# Nanobody design against a Lentzea guizhouensis peptidase M41 domain-containing protein

Target sequence: MMLNVSRRQSRQIELLTPAHHEAGHAVILVDGGISVESVQLFKSERGASRPYWGHVSTGLEVEECSRQQLEVCGVCAFAGAEAEAFYLMLVGFTQAEALDLAYSGAEDDLATLFREVLPRLRLQPEYLRSSAANAVHAQWPRIERIAAVLAVRMQVGPRDLG

Starting nanobody (VHH): QVQLQESGGGLVQAGGSLRLSCAVSGSISSIFALGWYRQAPGKQREFVASILNDGSTGYRDSVKGRFTISRDNAKNTVYLQMNSLKPEDTAVYYCNAFELSFVGGLKMRSYWGQGTQVTVSS

Computed backbone of the complex, before any changes:
């Protein structure tokens, strides 16, 4: 009885965690004027540390971005983890636990920031992170709605993001 | 804590080369990215190059092909090899470490060296 409720709640958190991460990316991109073609969740391969992972497709190359679009991409690099952390706090994790869990899964986002985005910006990572936290809080109802749809459908498109 | 000490700056003729070094000490296992920024008088500090734990690199477009960042893990030192130097490369060069650590909670911050002057004369 208690085990069935715990497993069900645990599975929901395992799915909604990456859903909020990707919704954070997608909403911040769209709010910044960057079109998002799709957001997808995938089941991880056996042995992975996370049961699900996700991807946001824009079709835009970093080399083609305006300076304003590059700043949005920089903020977006932190927005996934910030949205994930906020979700984890809502389901009972402390702030310290939530941030630790969220950023332990954000290394690819940060690597892309350092390889692709920061070379074309004058902004520091700390500023971009602060901006992402603020934007995630300001956009939270939208992020939460998109994450809920994503967790059910495993994919959202432009109609869902609008 | 992370401490950074730059060396290798100086005066060089256009077309010349310099190699900057940055000795890294302290909480080295917590560093996600090491890199170089630069600041010319009256201008904002700008990204030059970075190297991540996995060895991947990023470069400002204006230095790509001329500058090479590398890391010697045995010496805890990051290098910037600067070739084909131009007067536009004149600046104070700062070593930077971006910390990402989960010991005792999330710690995410930049550390900076004191800077080393590079002057490229025509």
């Amino acid at each position: 009885m208690m085990l069935n409720v715990s497993r069900r709640q645990s599975r929901q958190i395992e799915l909604l965690t990456p859903a909020h991460h990707e919704a954070g990316h997608a909403v911040i991109l769209v709010d910044g004027g960057i079109s998002v073609e799709s957001v997808q969740l995938f089941k991880s391969e056996r042995g992975a540390s996370r049961p699900y992972w996700g991807h946001v497709s824009t079709g835009l190359e970093v080399e083609e971005c305006s300076r304003q679009q590059l700043e949005v991409c920089g903020v977006c690099a932190f927005a996934g983890a910030e949205a994930e952390a906020f979700y984890l706090m809502l389901v009972g994790f402390t702030q310290a636990e939530a941030l630790d869990l969220a950023y332990s899964g954000a290394e690819d986002d940060l690597a892309t920031l350092f390889r692709e985005v920061l070379p074309r910006l004058r902004l520091q990572p700390e500023y971009l992170r602060s901006s992402a936290a603020n934007a995630v809080h300001a956009q939270w109802p939208r992020i939460e709605r998109i994450a809920a749809v994503l967790a059910v459908r495993m994919q959202v498109g432009p109609r869902d993001l609008g | 804590q992370v401490q950074l000490q730059e060396s290798g700056g100086g005066l060089v003729q256009a077309g010349g080369s310099l190699r900057l070094s940055c000795a890294v000490s302290g909480s080295i296992s917590s560093i996600f990215a090491l890199g170089w920024y630069r600041q010319a008088p009256g201008k904002q500090r700008e990204f030059v190059a970075s190297i991540l734990n996995d060895g991947s690199t990023g470069y400002r477009d204006s230095v790509k092909g001329r500058f090479t960042i590398s890391r010697d893990n045995a010496k805890n030192t990051v290098y910037l090899q600067m070739n084909s130097l131009k007067p536009e490369d004149t600046a104070v060069y700062y070593c930077n470490a971006f910390e990402l650590s989960f010991v005792g909670g999330l710690k995410m911050r930049s550390y900076w060296g004191q800077g080393t002057q590079v002057t490229v004369s025509s």

The site was a mostly helical surface of the target. Hydrophobic Leu99, Tyr103, Leu110 and Phe114 lay among charged Asp100, Glu107, Arg115 and Glu126, with a loop at residues 121–124. All structures and outcomes here were computed, and none was checked by experiment. Numbering is sequential along each chain rather than by an antibody scheme, and replacements are always in the nanobody.

## 1. Phe98Leu, Leu106Gly, Ser110Thr

In the starting CDR3, Phe98 touched the target's Phe114 and Pro125, Leu106 lay against Leu99 and Tyr103, and Ser110 hydrogen-bonded to Glu126. The variant scored far below the start. It had no reliable pose, perhaps because two hydrophobic contacts shrank at once.

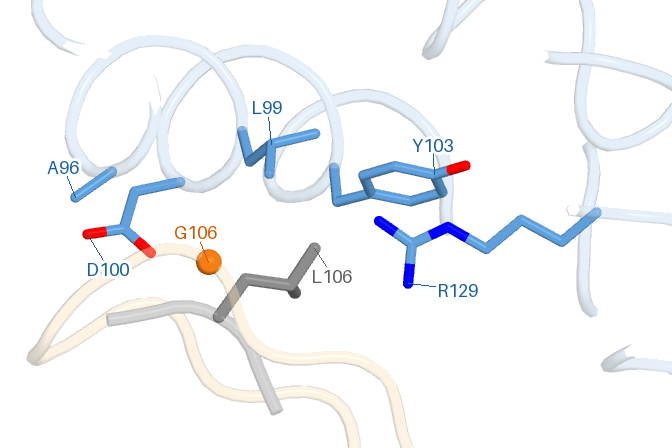
Leu106Gly near target Leu99 and Tyr103, with the old side chain gray, the new one orange and target residues blue. Only one of the repeated predictions is pictured each time, with dashes for its possible hydrogen bonds; the discussion ignores those that don't recur across predictions.

## 2. Phe102Thr, Ser110Phe

Phe102 rested on the target's Asp100, Tyr103 and Ser104, while Ser110 bonded to Glu126. This pair came out behind the start in the prediction. Thr102 kept the same neighbours, and Phe110 traded hydrogen bonds for packing against target Pro125 and Glu126. Nanobody Phe98 lost Pro125, but the responsible replacement was unclear.

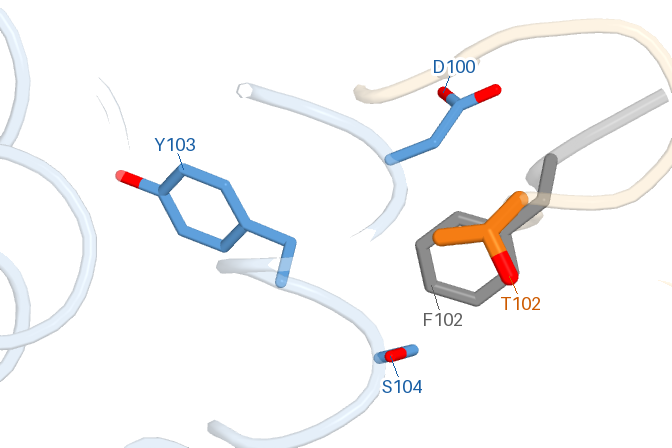
Phe102Thr beside target Asp100, Tyr103 and Ser104.

## 3. Phe32Met, Ser50Arg

Phe32 in CDR1 covered the target's Glu107, Leu110, Ala111 and Phe114, and Ser50 in CDR2 hydrogen-bonded to the Phe114 backbone. The modelled interaction got much weaker, and no dependable pose emerged. Methionine may have covered the patch poorly, or arginine may have been too bulky.

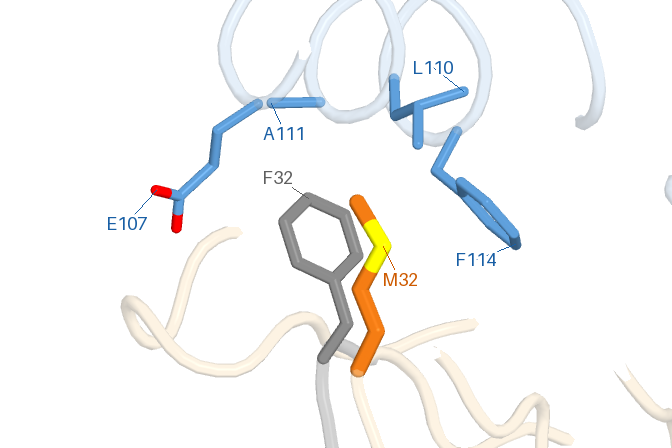
Phe32Met with target Glu107, Leu110, Ala111 and Phe114.

## 4. Ser101Asp, Leu106Phe, Ser110Phe

Ser101 had no steady partner, Leu106 touched target Leu99 and Tyr103, and Ser110 bonded to Glu126. The variant scored far above the start and became the current lead.

Asp101 also lacked a partner, but Phe106 added target Asp100 to its contacts and Phe110 lay on Pro125 and Glu126. Nanobody Phe98 moved from Pro125 to Leu110, and Trp112 gained a hydrogen bond to Glu126. The two new rings plausibly buried more surface, though neither was tested alone.

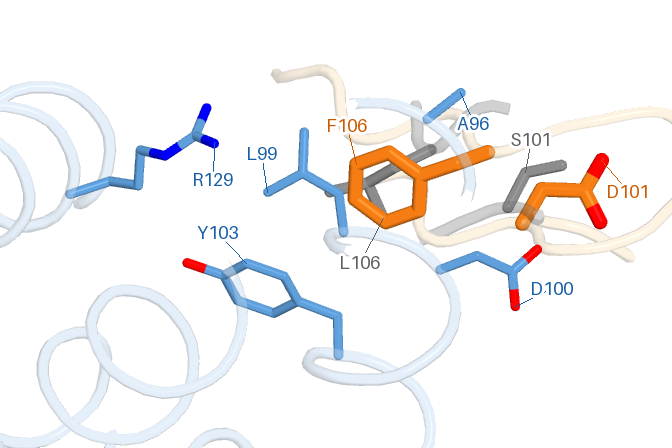
Leu106Phe and Ser101Asp, shown with target Leu99, Asp100 and Tyr103.

## 5. Phe32Asn, Ser50Met

In the current lead, Phe32 sat on target Glu107, Leu110 and Ala111, and Ser50 still bonded to the Phe114 backbone. This variant was expected to be a much weaker binder and could not be placed with confidence. Small, polar asparagine probably suited the largely nonpolar patch badly, and methionine could not make serine's hydrogen bond.

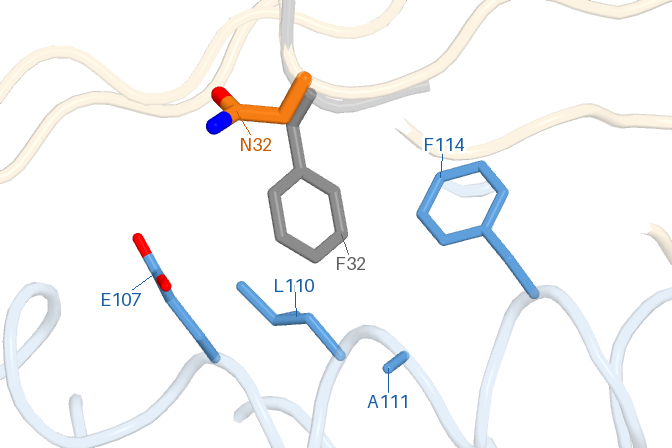
Phe32Asn overlaid on the earlier pose, near target Glu107, Leu110 and Ala111.

## 6. Ser56Tyr, Phe102Leu, Phe110Asp

Ser56 grazed target Arg115, Phe102 touched Asp100, Tyr103 and Ser104, and Phe110 covered Pro125 and Glu126. The prediction put the variant far behind the current lead.

Tyr56 leaned on Arg115 and Leu102 kept its neighbours. Asp110 bonded to the Glu126 backbone but set two negative charges close together, a likely penalty. The hydrogen bonds from nanobody Ser50 and Trp112 also disappeared.

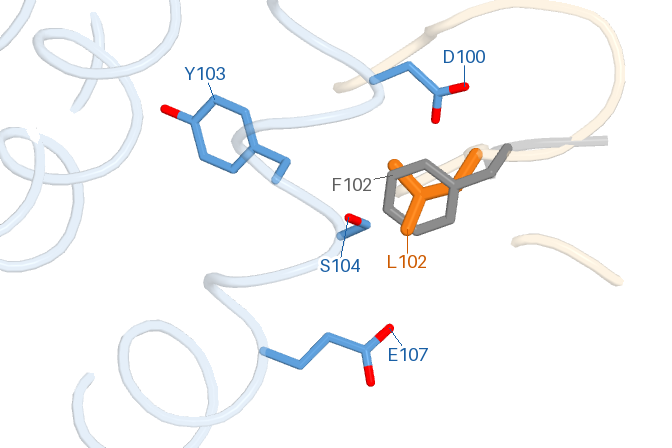
Phe102Leu next to target Asp100, Tyr103 and Ser104.

## 7. Ser50Ala, Phe106Leu

Ser50 bonded to the backbone of target Phe114, and Phe106 lay across Leu99, Asp100 and Tyr103. The pair scored below the current lead. Ala50 only brushed Phe114, while Leu106 reached the same residues as the ring had. Either the missing hydroxyl or the smaller side chain at 106 could have been responsible.

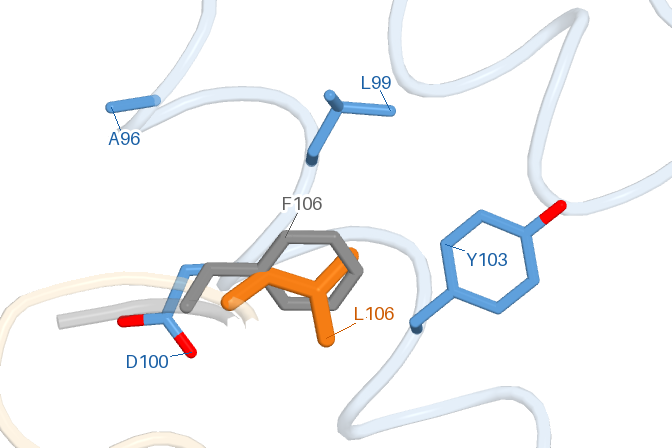
Phe106Leu against target Leu99, Asp100 and Tyr103.

## 8. Phe32Asn, Phe98Leu, Leu100Lys

Phe32 and Phe98 both contacted target Leu110, with Phe98 also on Phe114, and Leu100 lightly touched Tyr103, Glu107 and Leu110. The modelled interaction weakened sharply, leaving no trustworthy pose. Removing two rings and adding a charge probably undid the hydrophobic cluster around Leu110.

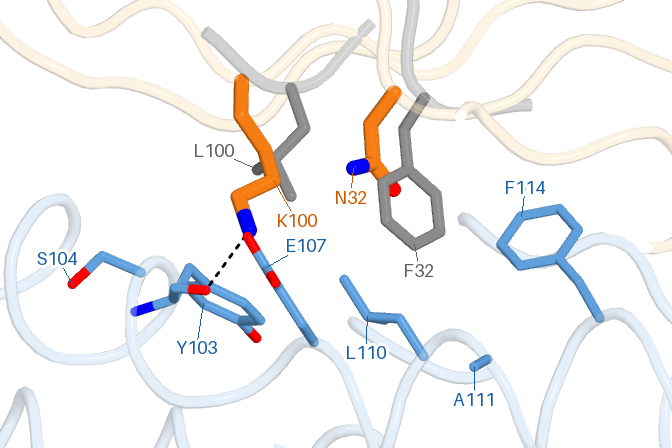
Leu100Lys and Phe32Asn near target Tyr103, Glu107 and Leu110.

## 9. Gly58Ala, Val103Gly

Gly58 in CDR2 made only glancing contact with target Phe114 and Arg115, and Val103 in CDR3 had no lasting partner. This design came out ahead in the prediction and became the current lead.

Ala58 set its methyl group against Arg115, and the Gly103 backbone bonded to target Asp100, perhaps helped by glycine's flexibility. The framework also engaged: Tyr37 met target Pro125, Arg45 formed a backbone-to-backbone bond with Leu123, and Arg60 bonded to the Pro119 backbone. Ser50 lost its hydrogen bond, which therefore seemed dispensable.

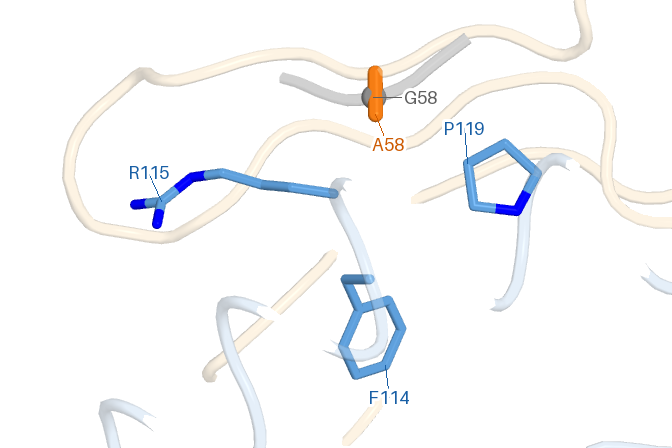
Gly58Ala with target Phe114, Arg115 and Pro119.

## 10. Asp54Gln, Ala58Gly

Both CDR2 residues engaged target Arg115, Asp54 through a salt bridge and Ala58 through packing. The variant scored far below the current lead. Its pose shifted, with Gln54 bonding to target Glu107 and Gly58 scarcely reaching Arg115. The framework lost its contacts from Tyr37 to Pro125 and Arg45 to Leu123, suggesting that the hold on Arg115 helped position the whole nanobody.

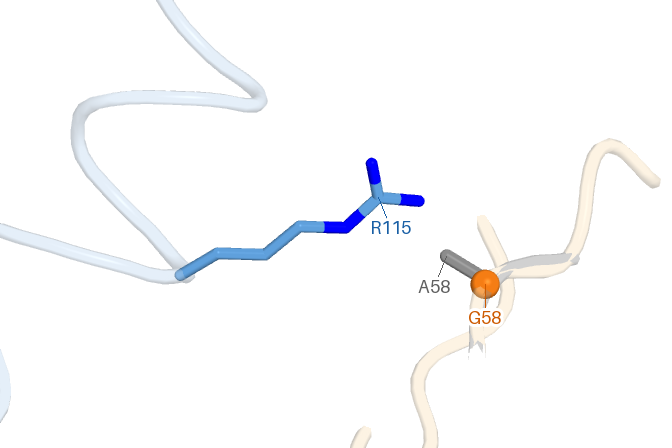
Ala58Gly beside target Arg115, with the old binder overlaid on the new pose.

## 11. Phe102Thr, Arg109Glu

Phe102 now touched target Asp100, Tyr103, Ser104 and Glu107, while Arg109 had no consistent contact. The modelled interaction got stronger, and both replacements entered the current lead.

Thr102 kept only Tyr103 and Ser104, Glu109 found no partner, and nanobody Gly104 gained a backbone bond to target Asp100. A smaller residue may have let the loop settle, but the contacts explained little. Phe102Thr had been part of a lower-scoring pair in step 2, so its effect may have depended on context.

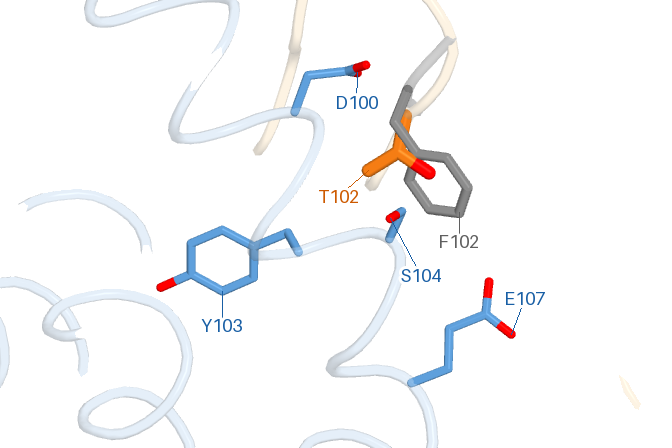
Phe102Thr near target Asp100, Tyr103, Ser104 and Glu107.

## 12. Ala33Tyr, Asp101Asn, Gly104Lys

Ala33 in CDR1 sat against target Phe114, Asp101 skimmed target Asp100, and the Gly104 backbone bonded to that same aspartate. The variant was expected to be a far weaker binder than the current lead.

Tyr33 still met Phe114, Asn101 had no steady contact, and Lys104 lost the bond without forming a salt bridge. Framework residues Tyr37, Gln44 and Arg45 lost their respective contacts with target Pro125, Arg122 and Leu123. Added bulk may have tilted the nanobody away.

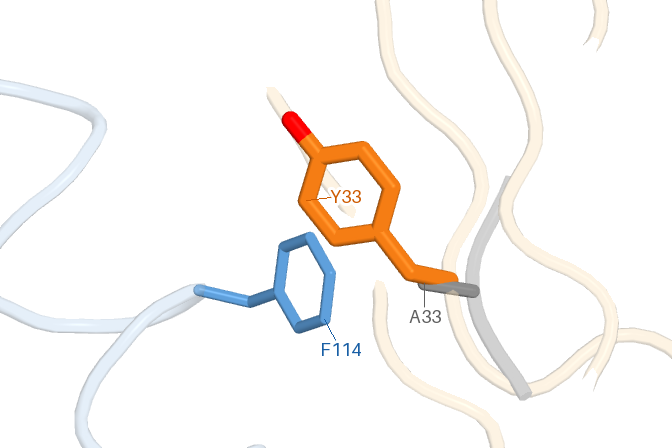
Ala33Tyr against target Phe114.

## 13. Phe98Tyr, Thr102Ile

Phe98 lay on target Leu110 and Phe114, and Thr102 on Tyr103 and Ser104. Together the replacements scored far below the current lead. Tyr98 kept its partners and Ile102 added Asp100, yet the same framework contacts vanished as in step 12. A hydroxyl may have been unwelcome in the hydrophobic cluster, though the local contacts showed no clear cause.

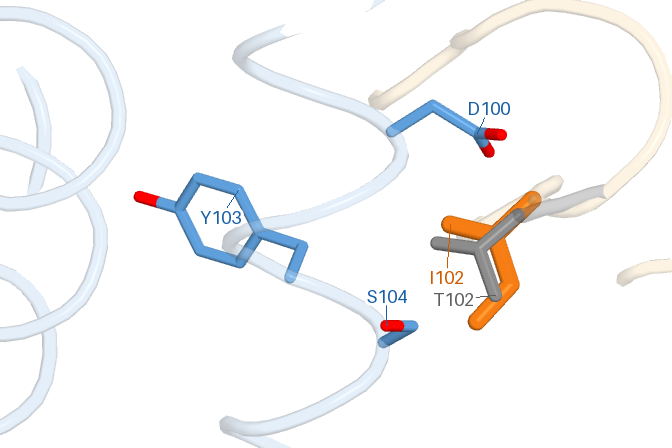
Thr102Ile with target Asp100, Tyr103 and Ser104.

## 14. Leu100Ile, Gly103Lys, Phe110Leu

Leu100 rested on target Tyr103, Gly103 by now only grazed Asp100, and Phe110 covered Pro125 and Glu126. The variant fell behind in the prediction. Ile100 loosened from Tyr103, Lys103 made no salt bridge, and Leu110 kept Glu126 but lost Pro125. The same framework contacts went again, so thinner packing was a plausible cause.

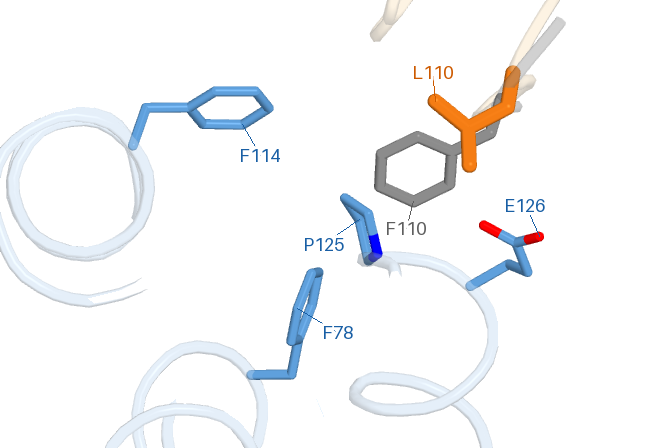
Phe110Leu near target Pro125 and Glu126.

## 15. Phe32Thr, Ala58Ile

Phe32 spanned target Glu107, Leu110, Ala111 and Phe114, and Ala58 touched Arg115. The modelled interaction became weaker. Ile58 extended to Pro119, but Thr32 held no steady contact, and nanobody Leu52, Leu100 and Gly104 each lost one. The missing ring probably outweighed any gain at position 58.

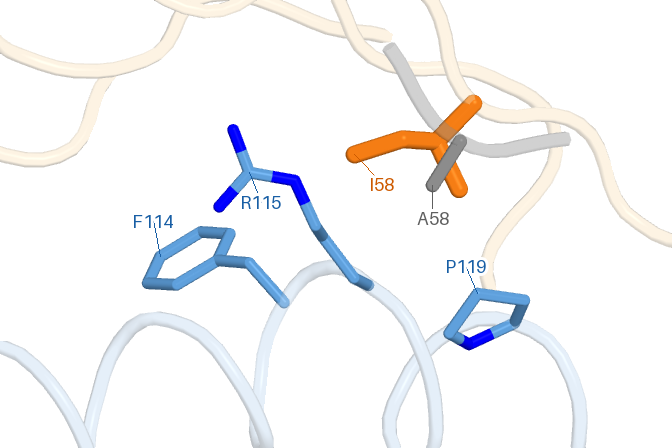
Ala58Ile beside target Phe114, Arg115 and Pro119.

## 16. Phe32Leu, Asp54Tyr

Phe32 covered the patch around target Leu110, and Asp54 paired with Arg115. This design scored far below the current lead. Leu32 hardly reached Leu110, suggesting that hydrophobicity alone was not enough there. Tyr54 offered Arg115 a hydrogen bond in place of the salt bridge, and nanobody Ser56 and Gly104 lost their bonds to Arg115 and Asp100, respectively.

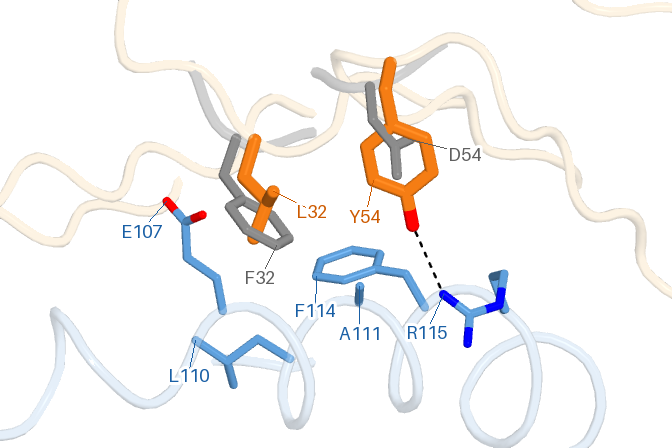
Phe32Leu and Asp54Tyr with target Leu110, Phe114 and Arg115.

## 17. Ala33Tyr, Gly103Glu

Ala33 contacted target Phe114, and Gly103 lay at the edge of Asp100. The prediction placed the variant far behind the current lead. Tyr33 stayed on Phe114 and Glu103 made little contact, while the framework contacts of step 12 were lost once more. Crowding at 33 or an acid near Asp100 might have been responsible.

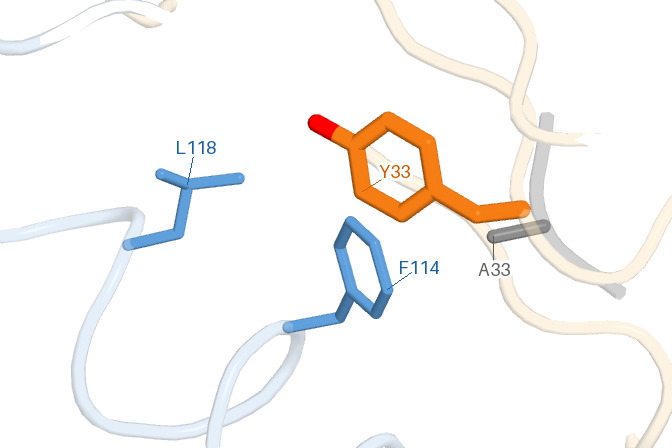
Ala33Tyr near target Phe114 and Leu118.

## What the predictions favor

The best design came from step 11 and carried Gly58Ala, Ser101Asp, Phe102Thr, Val103Gly, Leu106Phe, Arg109Glu and Ser110Phe. It had a confidently modelled interface and was expected to be a much stronger binder than the start.

Final sequence: QVQLQESGGGLVQAGGSLRLSCAVSGSISSIFALGWYRQAPGKQREFVASILNDGSTAYRDSVKGRFTISRDNAKNTVYLQMNSLKPEDTAVYYCNAFELDTGGGFKMEFYWGQGTQVTVSS

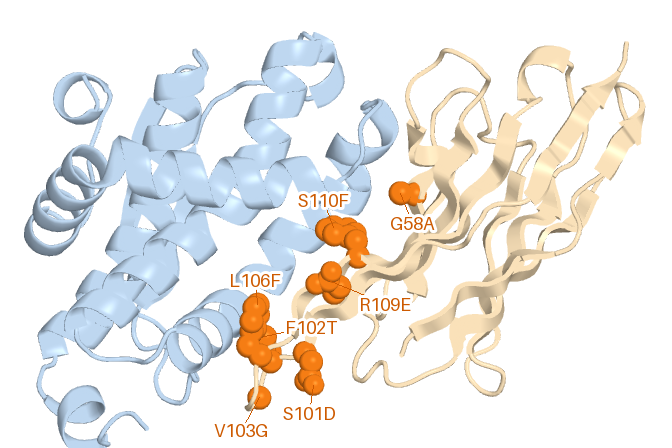
The final complex, with the target pale blue, the nanobody pale orange and side chains that differ from the start as orange spheres.

Every step combined replacements, so preferences at single positions remain inferences. The predictions favored phenylalanine at nanobody positions 32 and 98 over target Leu110 and Phe114, at 106 against Leu99 and Tyr103, and at 110 against Pro125 and Glu126. Target Arg115 was best served by an acid at 54 with alanine at 58. Small residues at 102–104 accompanied backbone bonding to target Asp100, and the best design kept framework Tyr37, Gln44 and Arg45 against target residues 122–125.

The predictions argued against shrinking Phe32 or Phe98, adding a hydroxyl at 98, giving up the Asp54 salt bridge, placing an acid at 110 beside target Glu126, or putting large side chains at 33, 103 and 104.